# Side-chain substitutions in a nanobody against a DUF2141 protein

The target was a DUF2141 domain-containing protein from Glaciecola.

Target sequence: MNLFQQLTLGSILVLSATAFTQAAEIQLTVSNIQVAKGSIQIAIFNSEETYNNGKAVVTKSIKVTADKLDVSFPNLIDGEYAIKLLHDENDNGRLDTNLVGMPTEGYGFSNNAGRFGPASYADANFAVVGDTPITINIR

Starting nanobody, numbered sequentially along the chain: QVQLVESGGALVQPGGSLRLSCAASGFTFNIWAIRWYRQAPGKEREWVAGMLVDYEKTSYEDSVKGRFTISRDDARNTVYLQMNSLKPEDTAVYYCNVLGAGDYWGQGTQVTVSS

In silico complex, binder last:
């Protein structure tokens, strides 16, 4: 290997640090939380199939202490994702729905979809490339 | 077209175990929760266990916590209630319930715990 190849290997090691940019992160802000009680249930899906089948790739439960919270989901692959939120105000896993099939407790979808009923993946999906901030308002 | 069919109810001695099954079919919409209720003679129906489907979050009524486990098998479209350390006060008709676009109920399965 010639001198240029040695310098290229050194540069490749520095550029190999750039391979870490493939690890993506969702930086979620949940806003408009009406009651500082219970927990926000978070489910993240990486395809229409998993979204429709309830097969989240990541789930998290976060205790509510304010009308807003921030949470990060690191170590993701770049791609399409969708997020479902539920405010379980009593932490008991018990839910009722309204006439359109949405929980009577607070809920949210990525892109703030689901204004008139459960959001489709087509309306809720968003692109994740590197560090991706997203805000979802509880409805 | 939504159907829920419970099975597995039986007569069992105190301290015994049963697994209830609930076969689900005809769901074409998002399901938010899967739940088990029970109704003892002369009493109101009471919530026993629940699962928030998308979040895989389970919850239990205090008197069954640690003894009962709710689970699901997506390949079979079936929900289970594993009941261990059964007591006479667990005697009831057990109902499977699905919450989605509406509130859907099975017909129930009888569990009797008696010496």
């Amino acid at each position: 290997m010639n001198l240029f190849q040695q310098l290229t290997l050194g540069s490749i090691l520095v550029l190999s640090a750039t391979a870490f940019t493939q690890a993506a992160e969702i930086q979620l802000t949940v806003s408009n939380i009406q009651v500082a009680k219970g927990s926000i249930q978070i489910a993240i899906f990486n395809s229409e199939e998993t979204y429709n089948n309830g097969k989240a790739v990541v789930t998290k439960s976060i205790k509510v202490t304010a009308d807003k919270l921030d949470v990060s989901f690191p170590n993701l692959i770049d791609g399409e994702y969708a997020i479902k939120l539920l405010h379980d105000e009593n932490d008991n896993g018990r839910l009722d729905t309204n006439l359109v099939g949405m929980p009577t407790e607070g809920y949210g979808f990525s892109n703030n979809a689901g204004r008139f009923g459960p959001a489709s993946y087509a309306d809720a999906n968003f692109a994740v490339v590197g560090d991706t901030p997203i805000t979802i308002n509880i409805r | 077209q939504v159907q829920l069919v419970e099975s597995g109810g039986a007569l069992v001695q105190p301290g015994g175990s049963l697994r209830l099954s609930c076969a689900a079919s005809g769901f074409t919409f998002n399901i938010w929760a899967i739940r088990w209720y029970r109704q003892a003679p002369g009493k109101e129906r009471e919530w026993v266990a629940g699962m928030l489907v998308d979040y895989e979050k389970t919850s239990y009524e205090d008197s069954v916590k640690g003894r009962f486990t709710i689970s699901r098998d997506d390949a079979r479209n079936t929900v289970y209630l594993q009941m261990n350390s059964l007591k006479p006060e667990d005697t009831a008709v057990y109902y499977c319930n699905v919450l989605g676009a509406g509130d859907y109920w099975g017909q129930g399965t009888q569990v009797t715990v008696s010496s």

All structures and binding effects described here were predicted by computation rather than measured.

## Y55->T and S59->G

With Y55->T and S59->G, the predicted association with the target deteriorated. In the binder's CDR2, Y55 had rested on target strand residues Q41, I42, A43, K84 and L86, and S59 on target N92. The mutant could not be placed reliably, but threonine was plausibly too short to cover the ring's footprint. The starting nanobody remained the working design.

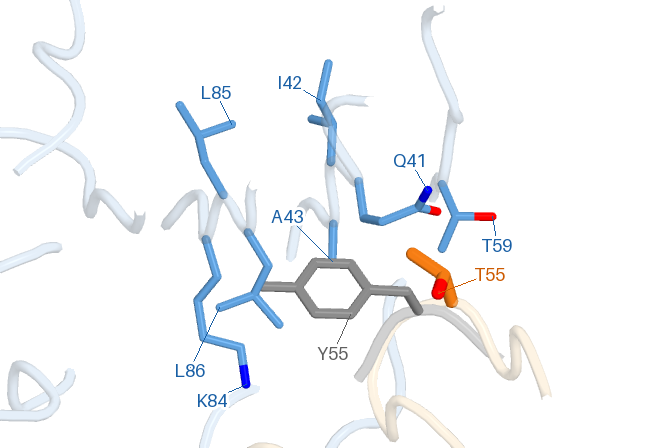
Y55->T near target Q41, A43, K84 and L86, with the old side chain gray, the new one orange and target residues blue. These views use one predicted model apiece and draw its polar contacts as dashes; the discussion ignores those that don't recur across predictions.

## L52->Y and S59->Q

Relative to the working design, L52->Y and S59->Q lowered the computed affinity and were dropped. Binder L52, in CDR2, had nestled against target L86, G93 and L95. Tyrosine may have crowded this site, although the mutant's orientation was uncertain and the longer side chain at binder position 59 could also have contributed.

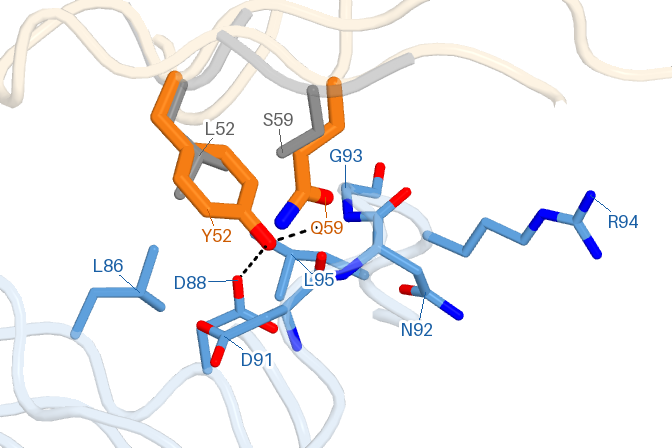
L52->Y and S59->Q beside target L86, N92, G93 and L95.

## F29->K and R35->E

The CDR1 substitutions F29->K and R35->E were predicted to strengthen binding. Binder F29 had lacked a consistent partner, whereas K29 met target N52. Binder R35 had hydrogen-bonded to the backbone of target L95; E35 instead formed a salt bridge with target R94.

Reversing a positive charge near that arginine offered a likely explanation, though neither substitution was tested alone. Binder N30 also gained contact with target P118, and binder S59 traded packing against target N92 for a hydrogen bond to the target G93 backbone. This mutant became the working design.

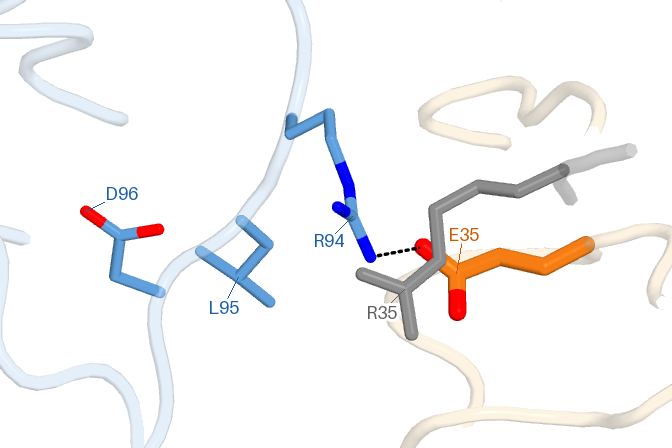
R35->E beside target R94, L95 and D96.

## L52->I and V53->A

The binder received L52->I and V53->A, and the outcome was a steep decline in modelled binding. Binder L52 had lain against target L86 and G93, while V53 only grazed target G54. No dependable complex emerged. Isoleucine branches closer to the backbone than leucine, so shape may have mattered beyond hydrophobicity, though the alanine's role was unresolved. Neither substitution was kept.

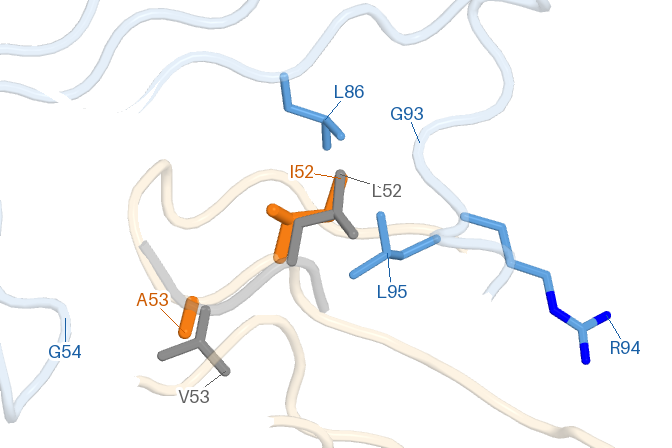
L52->I and V53->A with target G54, L86, G93 and L95.

## L52->N and Y55->D

With L52->N and Y55->D, the computed association deteriorated sharply, and the pair was discarded. Both original side chains had covered target L86, and the tyrosine also spanned the neighboring strand residues. The binding geometry was unresolved, but small polar groups would be expected to pay for shedding water here while returning little hydrophobic contact.

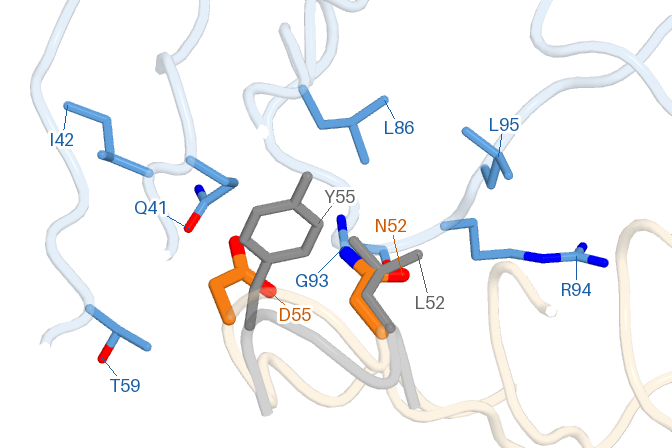
Y55->D and L52->N, laid onto the earlier design's pose, near target Q41, I42, L86 and G93.

## Y55->F and L99->F

Against the working design, Y55->F and L99->F kept predicted affinity near baseline. Binder F55 retained all of the tyrosine's partners, suggesting that the hydroxyl was dispensable. In CDR3, L99 had brushed target L95 and T97, whereas F99 settled against T97. Binder L52 gained contact with target R94, and binder N30 lost target P118. The working design was left unchanged.

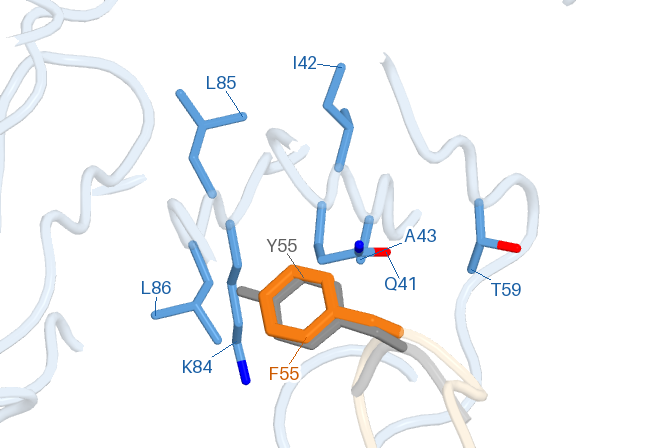
Y55->F against target Q41, I42, A43, K84 and L86.

## Y55->L and K57->F

Y55->L and K57->F were predicted to weaken binding greatly and were not retained. Binder K57 had made only glancing contact with target Q41, at the edge of the patch under Y55. With no trustworthy model of the mutant complex, one inference was that leucine, although hydrophobic, could not reproduce the ring's flat face.

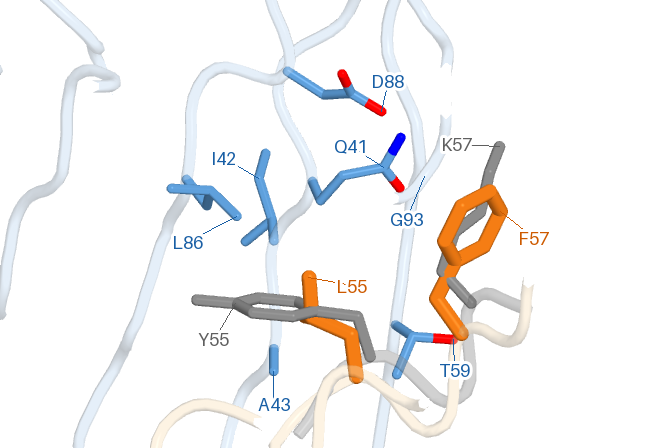
Y55->L and K57->F near target Q41, A43, L86 and D88.

## K29->N and Y55->L

The substitutions K29->N and Y55->L brought a large decline in computed binding and were set aside. They replaced the lysine adjoining target N52 and the ring covering the target strands. The new contacts could not be established, but leucine at binder position 55 had now fared poorly alongside two different substitutions, making it the likelier cause.

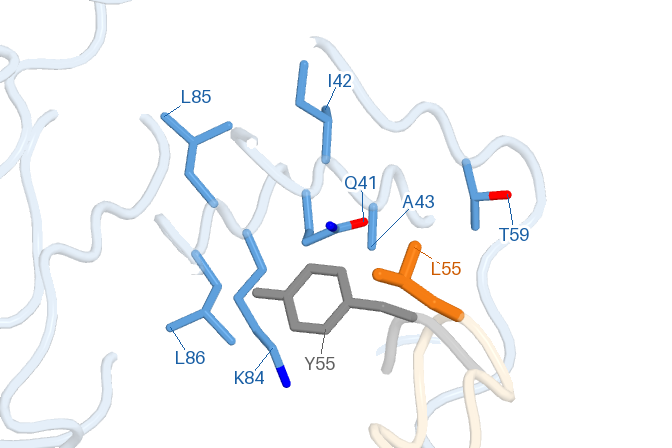
Y55->L beside target Q41, I42, A43, K84 and L86.

## N30->Y and Y55->D

With N30->Y and Y55->D, the modelled association deteriorated severely, and neither was carried forward. Binder N30 had touched target P118. The mutant lacked a convincing placement, so crowding by the new tyrosine remained possible, but aspartate at binder position 55 again suggested a mismatch between a small charged group and the nonpolar surface of target A43 and L86.

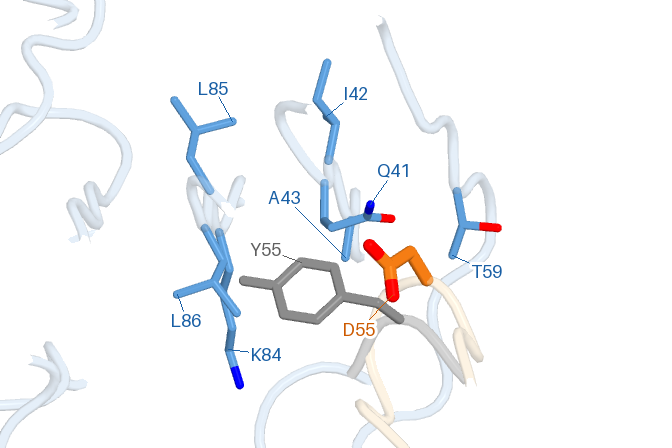
Y55->D, laid onto the earlier design's pose, with target Q41, A43, K84 and L86.

## K29->R and D54->Y

Compared with the working design, K29->R and D54->Y lowered predicted affinity markedly and were rejected. Arginine preserved the positive charge that had adjoined target N52. The CDR2 change was more drastic, since binder D54 had leaned on target F45 and formed a salt bridge with target K84. Losing that charge pair was a plausible cause, although the mutant's arrangement was uncertain.

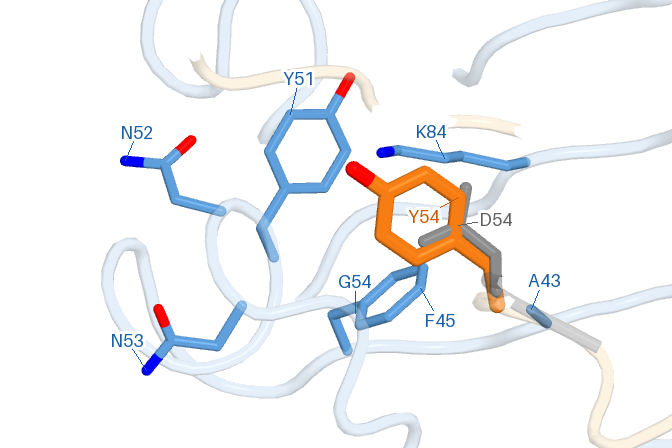
D54->Y among target A43, F45, Y51 and K84.

## L52->V and D54->M

L52->V and D54->M weakened modelled binding substantially, so the working design stood. No reliable geometry was obtained. Valine presumably reached less far toward target L86 and G93, while methionine, though compatible with target F45, offered no charge to pair with target K84. The two effects could not be separated.

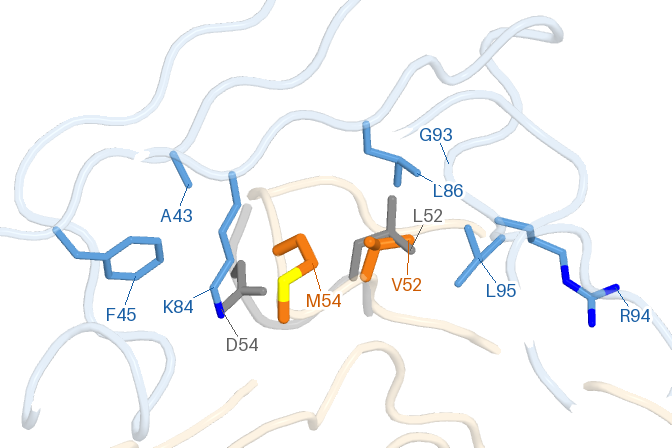
D54->M and L52->V, laid onto the earlier design's pose, near target F45, K84, L86 and G93.

## K29->N and W32->F

CDR1 received K29->N and W32->F, with essentially no change in predicted binding. Binder N29 met target N52 as the lysine had. Binder F32 retained the tryptophan's contacts with target L95, P103 and P118 but lost Y107 and F109. A smaller ring apparently sufficed in this pairing, which was not adopted.

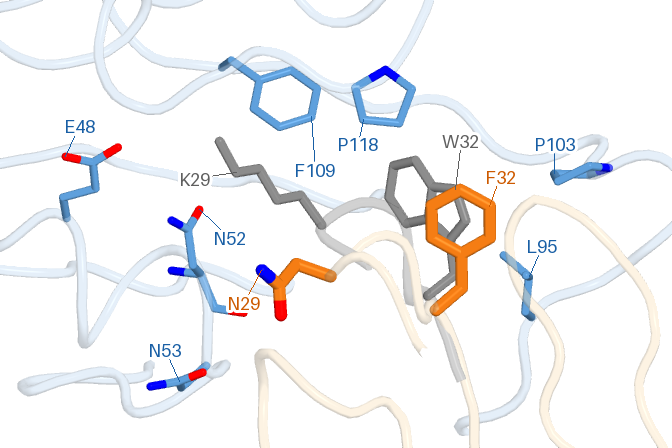
W32->F and K29->N with target N52, L95, P103, F109 and P118.

## Y55->F and A101->F

With Y55->F and A101->F, the predicted association improved. Binder F55 again preserved the strand contacts. In CDR3, A101 had made no lasting contact, but F101 lay against target M102, P103, Y107, G117 and P118, and its backbone hydrogen-bonded to that of target G101. Binder W32 gained target L86 while losing P103, and binder A33 and L52 reached target L95 and R94, respectively.

Proline, methionine and tyrosine are good partners for an aromatic ring. Since Y55->F had earlier belonged to a neutral pair, F101 probably supplied the gain, although it was not tested alone. Both substitutions entered the working design.

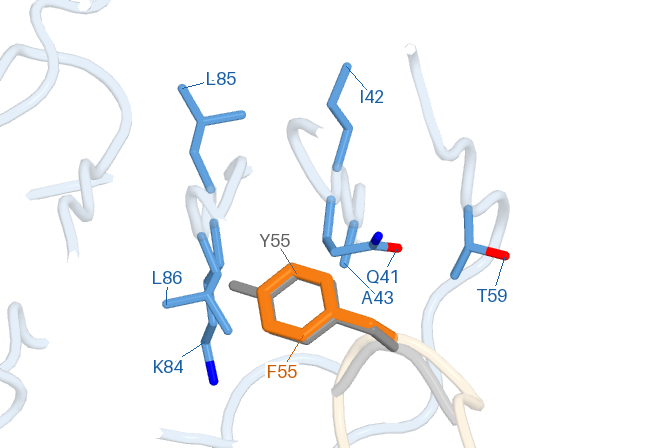
Y55->F alongside target Q41, I42, A43, K84, L85 and L86.

## L99->N and G100->R

Relative to the updated working design, L99->N and G100->R raised computed affinity greatly, and both were kept. Binder L99 had only skimmed target L95 and T97. N99 sat against L95 and hydrogen-bonded to the target G101 backbone, suggesting that an amide suited this loop. Binder G100 had grazed target G101, and R100 merely grazed P118, so contacts revealed little about the arginine's role.

Farther away, binder N30 exchanged its contact with target P118 for hydrogen bonds to the backbones of target N52 and A119, and binder W32 reached target K84. The benefit may therefore have been spread across the interface.

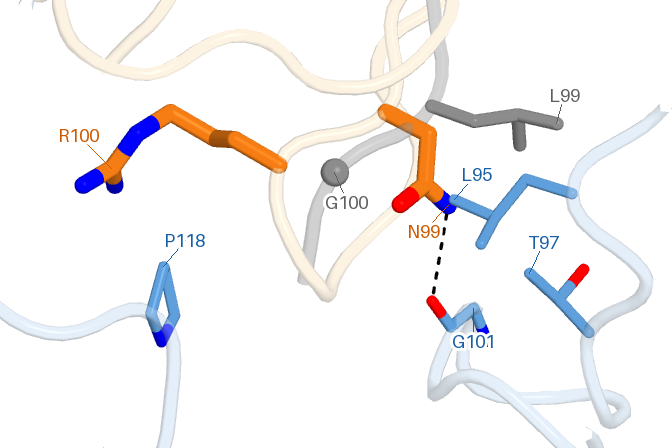
L99->N and G100->R near target L95, T97, G101 and P118.

## S59->D and G102->S

S59->D and G102->S were predicted to weaken binding and were dropped. Binder S59 had hydrogen-bonded to the backbone of target G93, and binder G102 had shared a backbone hydrogen bond with target G101. Both bonds gave way to faint contacts. Aspartate lacks serine's hydroxyl donor, and a side chain at position 102 may have hindered the close approach of CDR3.

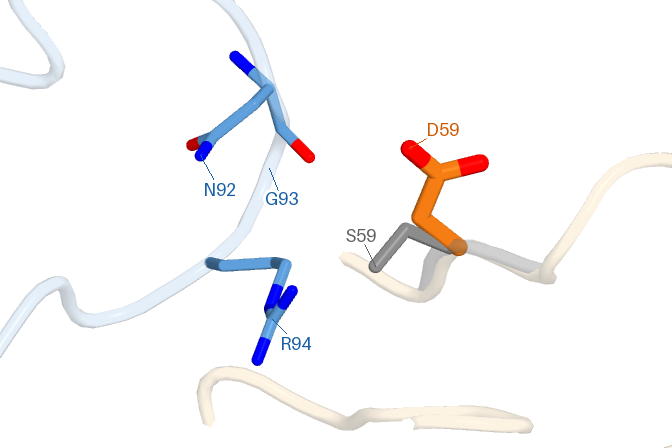
S59->D beside target N92, G93 and R94.

## F55->W and D103->G

The binder received F55->W and D103->G, and the outcome was a large decline in expected binding. W55 gained contact with target T59 and a hydrogen bond to the target I42 backbone, but lost target K84 and L85. Binder D103 had been peripheral, and glycine lost a light contact with target T97.

Binder N30 also lost its backbone bond to target N52, while binder W32 and E56 parted from target K84 and T59, respectively. The larger ring may have displaced its neighbors, though added CDR3 flexibility could also have mattered. Neither substitution was retained.

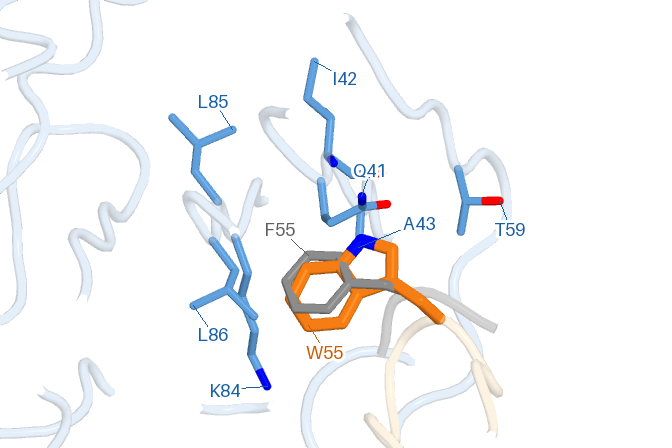
F55->W with target Q41, I42, T59, K84 and L86.

## The resulting design and the target's preferences

The best design carried F29->K, R35->E, Y55->F, L99->N, G100->R and A101->F. Its interface was modelled with confidence, and its predicted binding was far better than that of the starting nanobody.

Final sequence: QVQLVESGGALVQPGGSLRLSCAASGFTKNIWAIEWYRQAPGKEREWVAGMLVDFEKTSYEDSVKGRFTISRDDARNTVYLQMNSLKPEDTAVYYCNVNRFGDYWGQGTQVTVSS

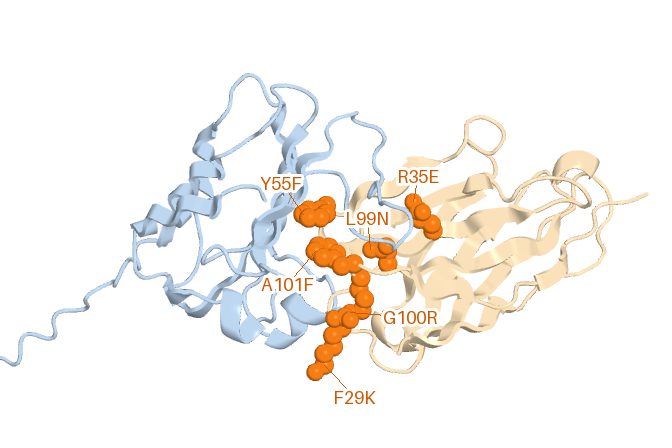
The whole final complex, with the target pale blue, the binder pale orange and side chains differing from the start shown as orange spheres.

The predictions favored a hydrophobic core built from a six-membered aromatic ring at binder position 55, over the target strands, and leucine at 52, beside target L86 and L95. Phenylalanine at binder position 101 extended it toward target P103, Y107 and P118. Binder position 32 accepted either tryptophan or phenylalanine where tested.

Around this core, the favored design paired acidic binder residues E35 and D54 with target R94 and K84, respectively. Small binder residues S59, N99 and G102 supplied hydrogen bonds to the backbones of target loops.

The predictions disfavored mutants with small polar, aliphatic or oversized side chains at binder position 55, any tested replacement of L52, S59 or G102, or loss of the charge at 54. Because the substitutions came in pairs, these preferences remained inferences, firmest where a pattern recurred across different mutants.